User: The target is an SH3 domain-containing protein from Pseudomonas.

Target sequence: MYLRASLLCLWLFSGVSQAAVSVNCSALAEKLSGTVPEFHPSVQGKVIGTGRLHFHEAPDEACANKKIFVIPGDSLTVYSSLEDESWLEVNFIAKDGEDYTGWVKADRVEIGKPYGAPPEDADDEAPVEDAQ

Starting minibinder sequence: GVRAGAKLRREGDDFYIQIPIILEFKGKKMIMEKELMRDKGKIYRRLYMTKEMKKLLEEHPELREEIKKAIEKVLKKNGLDVEELKKYIDLQ

Predicted complex (target, then binder):
């Protein structure tokens, strides 16, 4: 009788059906936009530790961009942080004036001073409506 | 020289952009940030810089113009209307 052959086929299809699961990095980045704590103003950062620090499209290990990286000693701008502080959203402003934005692990960045440090004058900190 | 970055958030016709700026002048590195927001048809702006930076820019108008050009470049790169926003990027 032919009953034994049917059970083996079911096991093979289980593995194949799971191969399509992946992180949707653009959807994750979009979901987080505007919902994570932001620095106002942005703050400086310095790359620390060892080796290349690759930018990620989203704050997930699976979202690394293999082409965009910085190295220890490079200066970054830090825009935001996940609430658990595990990832930072950063910008690298290259000497040629091009800028690159992405996510990096927070333990590879030493946080520095704010951009332009607020003056003691309160008017400079408040939003100013300049419409006529 | 002057270099700038940008982080843009956009929803419909509304936006919020942070523009960090690095100025290198006479061997010194200075940093500042310009922020612009459009909310329901109104433009809001915020400028973070020190009094010393403000004085330097008053003494050196060419640096002010370099900064304004760097801001315009990042606005254009991010798909914002430079001509509409030009009057809001004044550093005063």
């Amino acid at each position: 009788m032919y009953l034994r052959a049917s059970l083996l086929c079911l096991w093979l299809f289980s593995g194949v059906s799971q191969a399509a699961v992946s992180v949707n990095c653009s959807a994750l980045a979009e979901k987080l936009s505007g919902t994570v704590p932001e620095f106002h103003p942005s703050v400086q950062g310095k790359v620390i530790g060892t080796g290349r620090l690759h930018f990620h499209e989203a704050p997930d290990e699976a979202c690394a961009n293999k082409k965009i990286f910085v190295i220890p000693g490079d200066s970054l701008t830090v825009y935001s942080s996940l609430e658990d502080e595990s990832w930072l959203e950063v910008n690298f402003i290259a000497k040629d004036g091009e800028d690159y934005t992405g996510w990096v692990k927070a333990d590879r960045v030493e946080i520095g001073k704010p951009y332009g440090a607020p003056p003691e004058d309160a008017d400079d900190e408040a939003p100013v409506e300049d419409a006529q | 020289g002057v270099r700038a970055g940008a982080k843009l958030r956009r929803e419909g016709d509304d936006f919020y952009i942070q523009i960090p700026i690095i100025l290198e002048f006479k061997g010194k590195k200075m940093i500042m940030e310009k922020e612009l927001m459009r909310d329901k048809g109104k433009i809001y702006r915020r400028l973070y810089m020190t009094k010393e930076m403000k004085k330097l820019l008053e003494e050196h108008p060419e640096l002010r113009e370099e900064i304004k050009k760097a801001i315009e470049k990042v606005l254009k790169k991010n798909g914002l209307d430079v001509e509409e926003l030009k009057k809001y990027i004044d550093l005063q």

Reply: All structures and binding outcomes here are predictions, with no experimental measurements behind them.

User: The binder's Lys42, on strand 4, has no steady contact with the target. What is the expected binding outcome of Lys42→Arg?

Reply: Probably unchanged binding. Arg42 forms a salt bridge with the target's Glu129, but a charge pair on that loop seems to add little. The starting binder remains the best design so far.

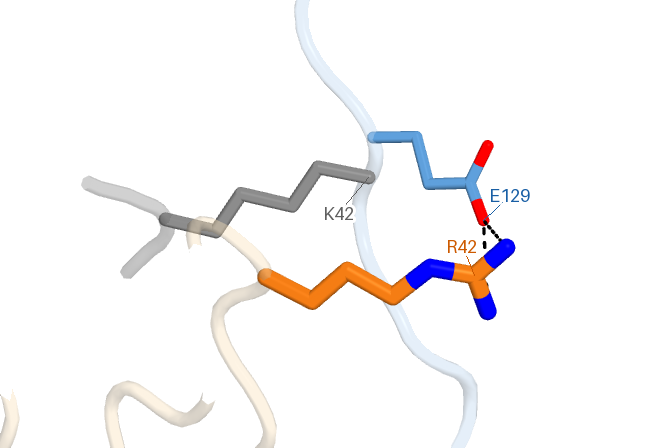
Lys42→Arg beside the target's Glu129, with the old side chain gray, the new one orange and target residues blue. Each close-up shows one of several predicted models, with close polar atoms joined by dashes; only those that persist from model to model count as bonds in the text.

User: The binder's Arg9 contacts the target's Gly34 and Glu38, Ile21 grazes Tyr115, and Glu33 rests on Pro41 and hydrogen-bonds to Ser42's backbone and side chain. Do Arg9→Lys, Ile21→Leu and Glu33→Asn make a better binder?

Reply: No, a far worse one is predicted. Lys9 keeps the salt bridge to the target's Glu38, and Leu21 only brushes Ile93. Asn33 meets Tyr115 but loses Pro41 and the Ser42 backbone bond. Its shorter reach may be the problem, though the mutations are not separated.

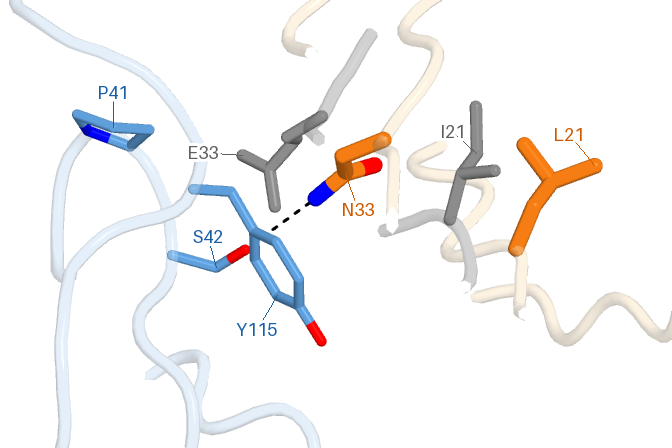
Glu33→Asn and Ile21→Leu with the target's Pro41, Ser42 and Tyr115.

User: The binder's Ala4 lies lightly against the target's Ile93, Gly97 and Asp99, and Met32 against Tyr115 and Gly116. Would you expect Ala4→Val with Met32→Ile to destabilise the complex?

Reply: Yes, it is likely destabilised. Both new residues keep those faint contacts. Elsewhere, binder Ile22 leaves target Ile93, and binder Glu24 loses its salt bridge to Lys95. The mutated sites themselves offer no clear explanation.

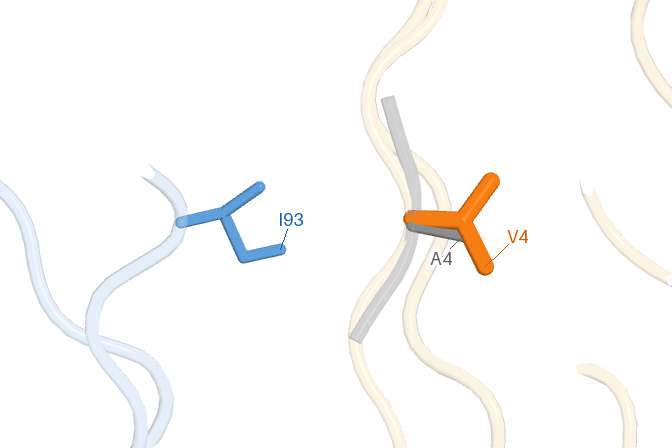
Ala4→Val beside the target's Ile93.

User: The binder's Arg3 hydrogen-bonds to the target's Ile93 backbone and lies against Ile93 and Lys95, while Glu33 holds Pro41 and Ser42. Should the mutant with Arg3→Lys and Glu33→Lys keep, gain or lose binding?

Reply: It is likely to lose a great deal. No reliable bound arrangement emerges, so new contacts cannot be read. Lysine cannot accept hydrogen bonds as glutamate does, which could matter at the target's Ser42, but Arg3→Lys may contribute too.

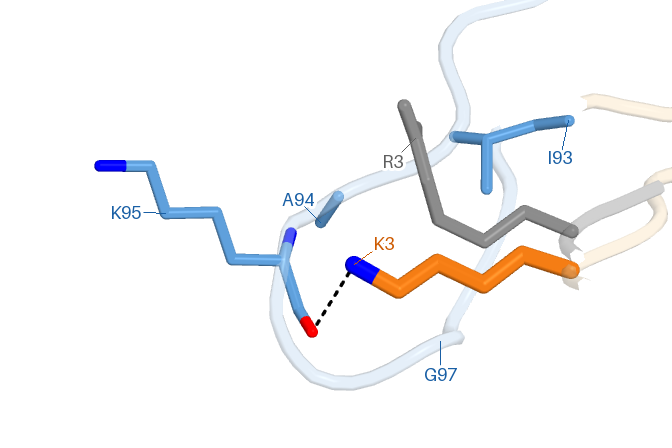
Arg3→Lys with the target's Ile93, Ala94, Lys95 and Gly97.

User: The binder's Lys7 makes salt bridges with the target's Glu38 and Glu89, Glu35 hydrogen-bonds to His40, and Tyr48 covers His40, Pro41 and Pro118. What happens to affinity with Lys7→Gln, Glu35→Leu and Tyr48→Phe?

Reply: Predicted affinity falls. Gln7 trades the salt bridges for a hydrogen bond to the target's Glu89, Leu35 has no steady partner, and Phe48 retains only Pro41. Lost charge pairing and a looser hold on His40 are both plausible causes.

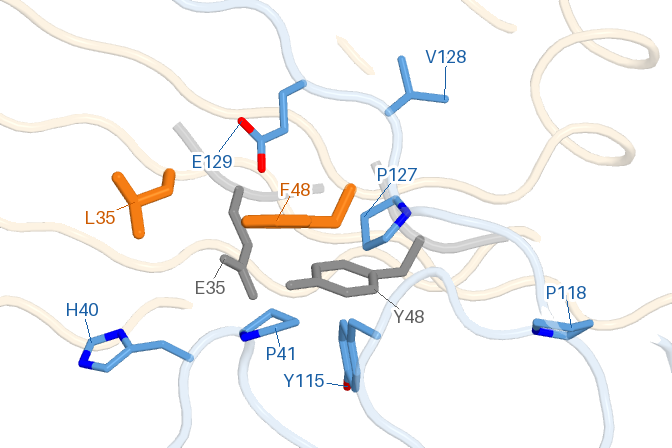
Tyr48→Phe and Glu35→Leu near the target's His40, Pro41 and Pro118.

User: The binder's Ala6 makes backbone hydrogen bonds to the target's Tyr79 and Asp99. Ile31 sits on Gln44 and Tyr115 and pairs backbones with Gly116, and Met49 skims Gly116 and Ala117. What outcome is expected from Ala6→Ser, Ile31→Phe and Met49→Leu?

Reply: Probably improved binding, and this becomes the best design so far, with all three carried forward. Ser6 keeps the bond to the target's Tyr79 but not Asp99, while Phe31 and Leu49 keep their predecessors' partners. Binder Lys51 gains a salt bridge to target Glu120. An aromatic ring may cover Tyr115 better, though no single mutation can be credited.

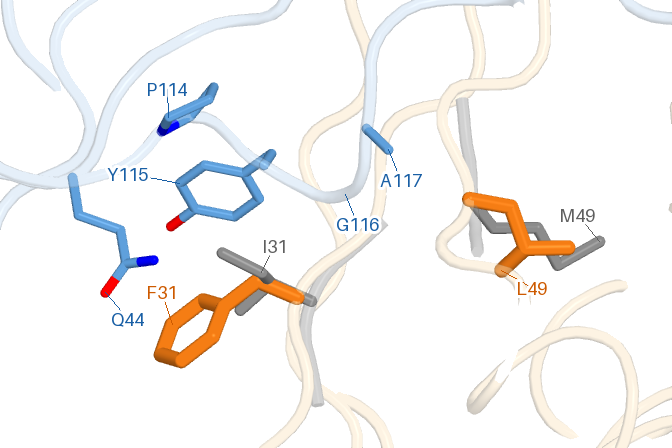
Ile31→Phe and Met49→Leu with the target's Gln44, Tyr115, Gly116 and Ala117.

User: The binder's Ala4 is still near the target's Ile93, while Arg9 pairs with Glu38 and Lys51 with Glu120. Do Ala4→Val, Arg9→Glu and Lys51→Arg improve the binder?

Reply: No, it is predicted to be no different, so they are not kept. Val4 stays marginal, Glu9 puts a like charge near the target's Glu38, and Arg51 has no stable partner. Both salt bridges go, which suggests neither is essential.

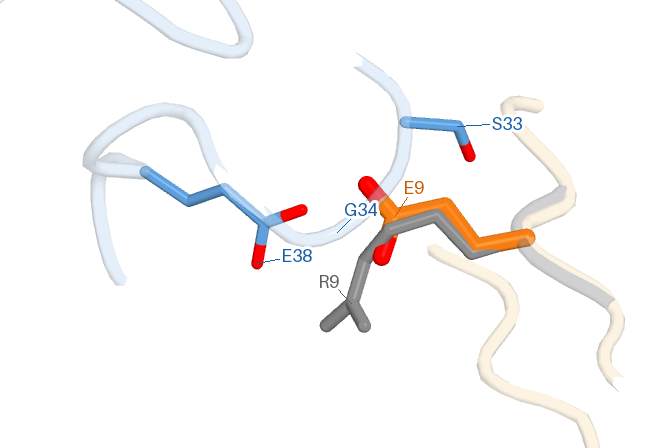
Arg9→Glu near the target's Ser33, Gly34 and Glu38, with the old binder laid onto the new pose.

User: The binder's Phe31 lies on the target's Gln44 and Tyr115, and Lys51 pairs with Glu120. Would Phe31→Trp with Lys51→Glu destabilise the complex?

Reply: No, stability likely stays the same, and the best design so far stands. Trp31 keeps those partners and the backbone bond to the target's Gly116, so there seems to be room for a larger ring. Glu51 loses the salt bridge, which again looks dispensable.

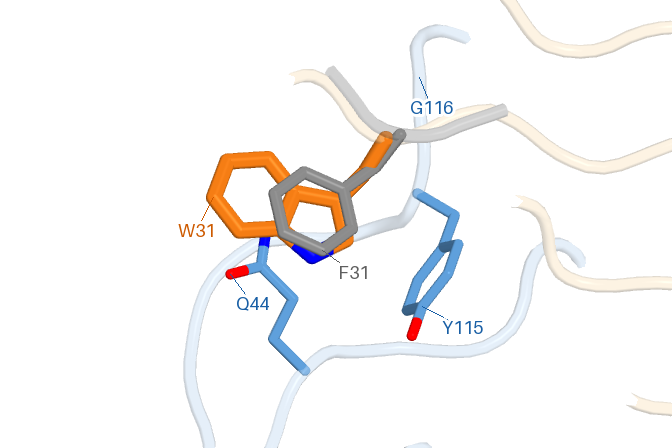
Phe31→Trp with the target's Gln44, Tyr115 and Gly116.

User: The binder's Tyr44 rests on the target's Pro127. Is the Tyr44→Met mutant expected to keep, gain or lose binding?

Reply: It is likely to keep it, with no gain to carry forward. Met44 makes no lasting contact, so the ring's contact with the target's tail probably contributes little.

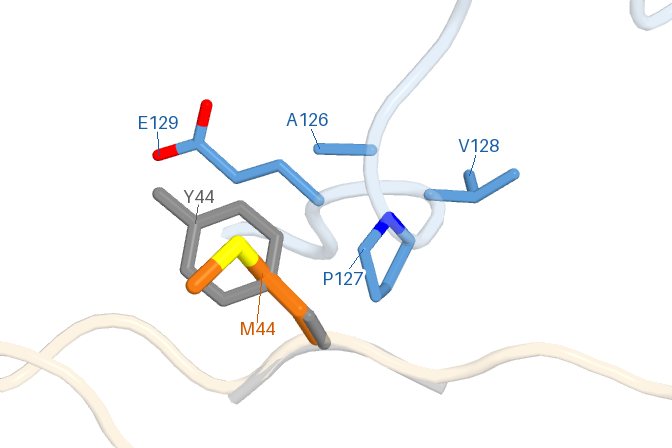
Tyr44→Met near the target's Ala126, Pro127, Val128 and Glu129.

User: The binder's Phe31 covers the target's Gln44 and Tyr115, and Met32 grazes Tyr115 and Gly116. What happens to affinity with Phe31→Leu and Met32→Ile?

Reply: Predicted affinity holds steady, and neither is adopted. Both residues keep the same partners, although binder Glu35 loses its hydrogen bond to target His40. Position 31 apparently needs no aromatic ring, as leucine's nonpolar bulk also serves.

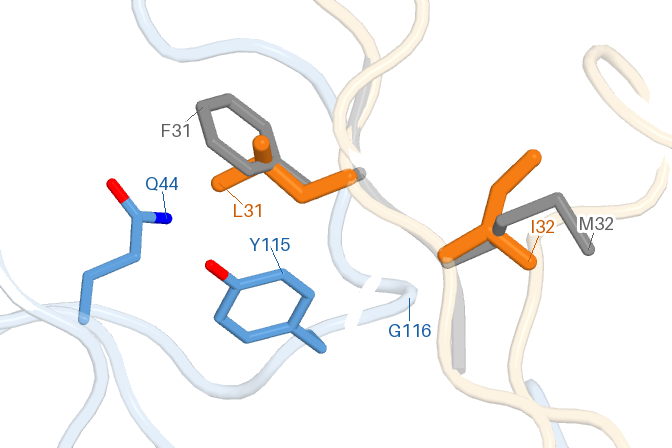
Phe31→Leu and Met32→Ile by the target's Gln44, Tyr115 and Gly116, with the old binder laid onto the new pose.

User: The binder's Leu49, in a loop, just reaches the target's Gly116 and Ala117. What is the expected outcome of Leu49→Phe?

Reply: Probably unchanged binding, so leucine stays. Phe49 touches the same residues just as lightly, and the extra bulk seems to find nothing to fill.

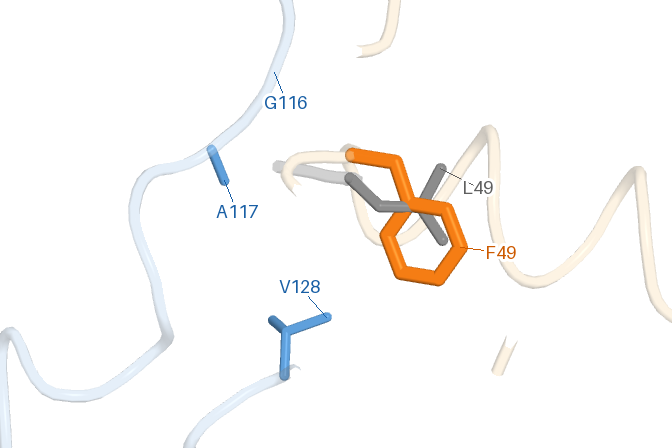
Leu49→Phe with the target's Gly116, Ala117 and Val128.

User: The binder's Phe31 sits on the target's Gln44 and Tyr115, Glu35 hydrogen-bonds to His40, and Arg46 brushes Glu125 and Ala126. Do Phe31→Glu, Glu35→Gln and Arg46→Lys make a better binder?

Reply: No, a much worse one is predicted. Glu31 keeps the same neighbours, Gln35 loses the hydrogen bond, and Lys46 settles on the target's Pro127. Binder Gln18 and Tyr48 both leave target His40. Placing a charge against Tyr115 may be costly, but so may the disruption around His40.

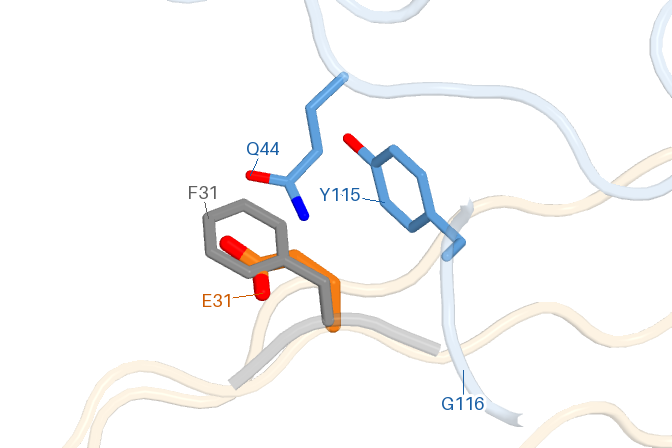
Phe31→Glu with the target's Gln44, Tyr115 and Gly116.

User: Besides Phe31 on the target's Gln44 and Tyr115, the binder has Ile43 grazing Asp130, and Tyr48 spanning His40, Pro41, Ala117 and Pro118. Would you expect Phe31→Val, Ile43→Tyr and Tyr48→Lys to destabilise the complex?

Reply: Yes, it is likely destabilised severely. Val31 loses the backbone bond to the target's Gly116, Tyr43 meets Ala131, and Lys48 only skims the stretch from Gly116 to Pro119. A flexible, charged chain is probably a poor substitute for a flat ring against histidine and prolines, though the smaller Val31 may share the blame.

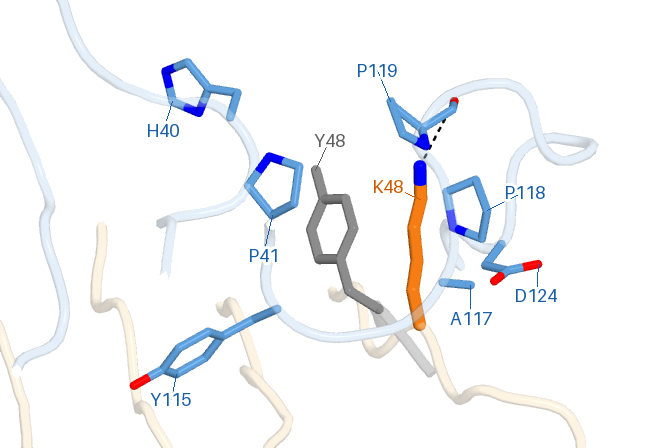
Tyr48→Lys with target residues including His40, Pro41, Ala117 and Pro118.

User: Should Phe31→Ala alone, at the binder position covering the target's Gln44 and Tyr115, keep, gain or lose binding?

Reply: It is likely to lose binding. Ala31 still touches the target's Tyr115 and bonds to the Gly116 backbone, but no longer reaches Gln44. With nothing else mutated, this suggests that side-chain bulk matters here.

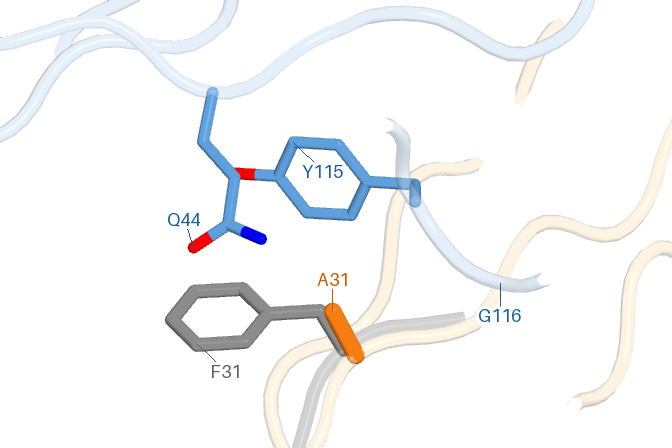
Phe31→Ala with the target's Gln44, Tyr115 and Gly116.

User: The binder's Met32 makes only glancing contact with the target's Tyr115 and Gly116. What happens to affinity with Met32→Phe?

Reply: Predicted affinity holds steady, so methionine stays. Phe32 is just as peripheral. Neighbouring side chains on a strand point opposite ways, so this one probably faces away from the surface Phe31 covers.

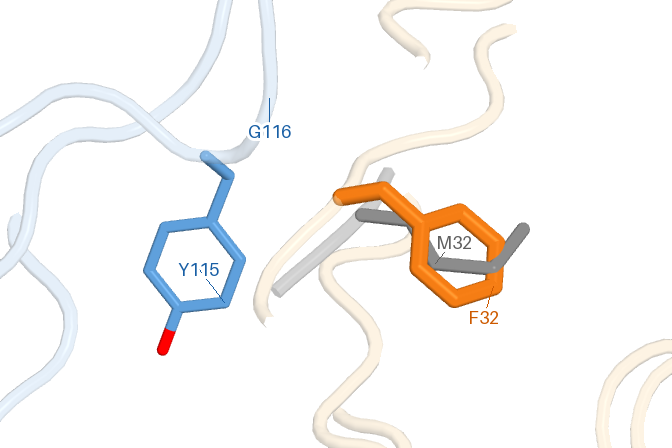
Met32→Phe beside the target's Tyr115 and Gly116.

User: The binder's Pro20, on strand 2, lies against the target's Thr77, Tyr79 and Tyr115, while Met53, in helix 1, has no steady partner. What outcome is expected from Pro20→Val with Met53→Gln?

Reply: Probably improved binding, making this the best design so far, with both carried forward. Val20 contacts the target's Thr77 and Tyr115 but not Tyr79, and Gln53 brushes Gly116. Binder Ser6 gains a backbone bond to target Thr101, while binder Gln18 loses its bond to Phe39. Valine suits a strand better than proline, which may help, but its effect is not isolated.

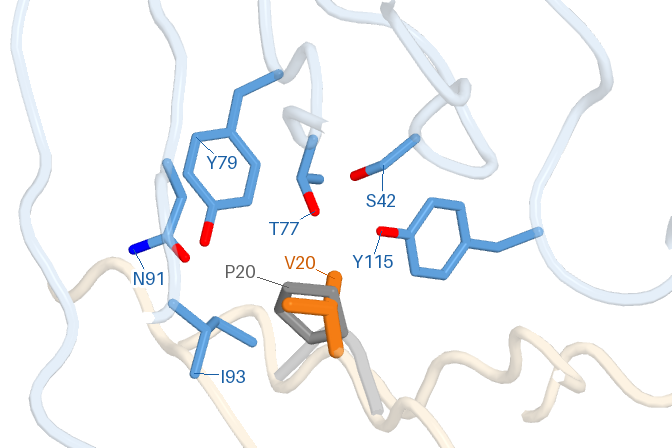
Pro20→Val with target residues including Thr77, Tyr79 and Tyr115.

User: The binder's Gly5 lies close to the target's Tyr79, Asn91, Ile93 and Asp99. Glu33 holds Pro41, Ser42 and Tyr115, and Tyr48 spans His40, Pro41 and Ala117 to Pro119. Do Gly5→Thr, Glu33→Tyr and Tyr48→Met improve the binder?

Reply: No, it is predicted to be far worse, and no trustworthy complex emerges. Crowding at position 5, loss of Glu33's hydrogen bonds or removal of the Tyr48 ring could each be responsible.

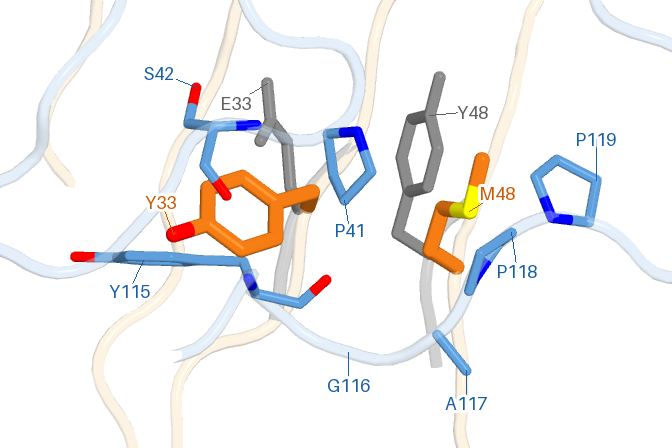
Tyr48→Met and Glu33→Tyr near the target's Pro41, Ser42, Tyr115 and Pro118, with the mutant laid onto the earlier design's pose.

User: The binder's Arg9 contacts the target's Ser33 and Gly34 and pairs with Glu38, and Glu35 hydrogen-bonds to His40. Would Arg9→Phe with Glu35→Phe destabilise the complex?

Reply: Yes, it is likely destabilised. Phe9 only grazes the target's Ser33, and Phe35 finds no steady partner. Binder Glu33 also leaves target Pro41, and binder Tyr48 leaves His40. Both lost polar bonds have gone before without harm, so the cause may be bulky rings unsettling this polar loop.

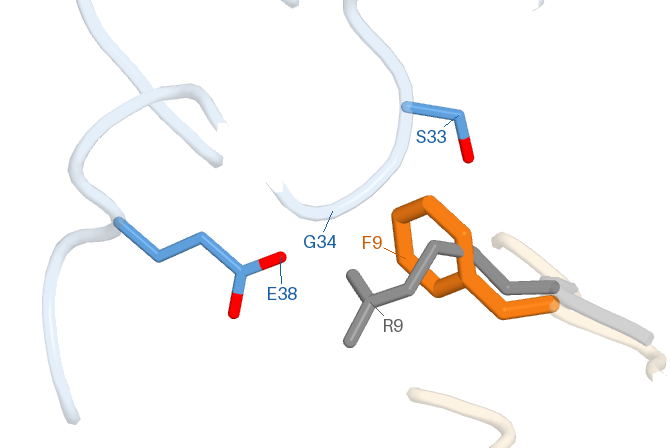
Arg9→Phe with the target's Ser33, Gly34 and Glu38.

User: The binder's Gln18, on strand 2, now just rests on the target's Tyr79. Is the Gln18→Arg mutant expected to keep, gain or lose binding?

Reply: It is likely to gain binding, and the mutation is kept. Arg18 still lies on the target's Tyr79 and adds hydrogen bonds to Ser42 and to the backbones of Phe39 and Tyr79. Its longer reach and hydrogen-donating guanidinium group probably let it tie the loop and strand together.

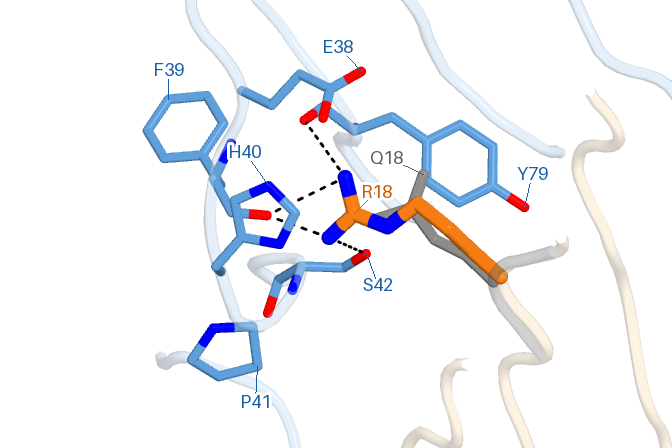
Gln18→Arg with target residues including Phe39, Ser42 and Tyr79.

User: Which design is best overall?

Reply: The one carrying Ala6→Ser, Gln18→Arg, Pro20→Val, Ile31→Phe, Met49→Leu and Met53→Gln. It is predicted to bind far better than the starting design, with a confidently modelled interface.

Final sequence: GVRAGSKLRREGDDFYIRIVIILEFKGKKMFMEKELMRDKGKIYRRLYLTKEQKKLLEEHPELREEIKKAIEKVLKKNGLDVEELKKYIDLQ

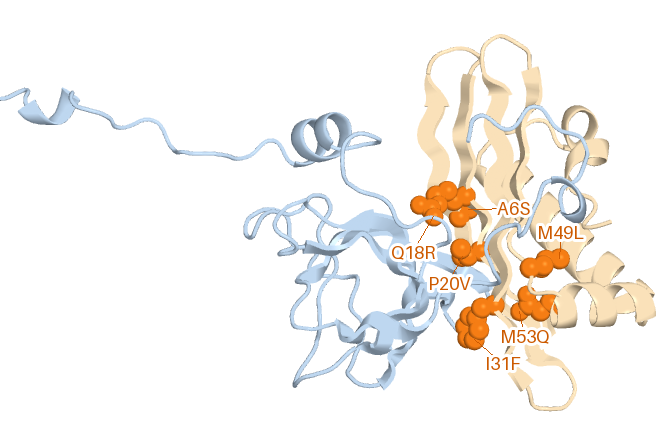
The whole final complex, with the target pale blue, the binder pale orange and side chains that differ from the start as orange spheres.

User: What does this target want from a binder?

Reply: The predictions favor a binder that grips the target's Phe39 to Ser42 loop, the strand bearing Thr77 and Tyr79, and the stretch from Tyr115 to Pro119. The clearest evidence is for arginine at binder position 18, donating hydrogen bonds, and a large nonpolar side chain at 31, where phenylalanine, tryptophan and leucine all serve but alanine falls short.

They also favor keeping binder Glu33 on the target's Ser42, Tyr48 against His40 and the prolines, and Glu35 beside His40. Every mutant replacing one of these fares worse, though always with other mutations present. Valine at 20 accompanies a predicted gain. In the final model, binder Ser6 makes backbone bonds to target Asp99 and Thr101, Arg3 and Ile22 rest on Ile93, and Lys7 and Lys77 pair with acidic target residues.

The predictions argue against tiny or charged residues at binder position 31, removing the ring at 48, and placing phenylalanines at both 9 and 35. They offer little reward for extra bulk at 32 or 49, or for salt bridges to the target's acidic tail.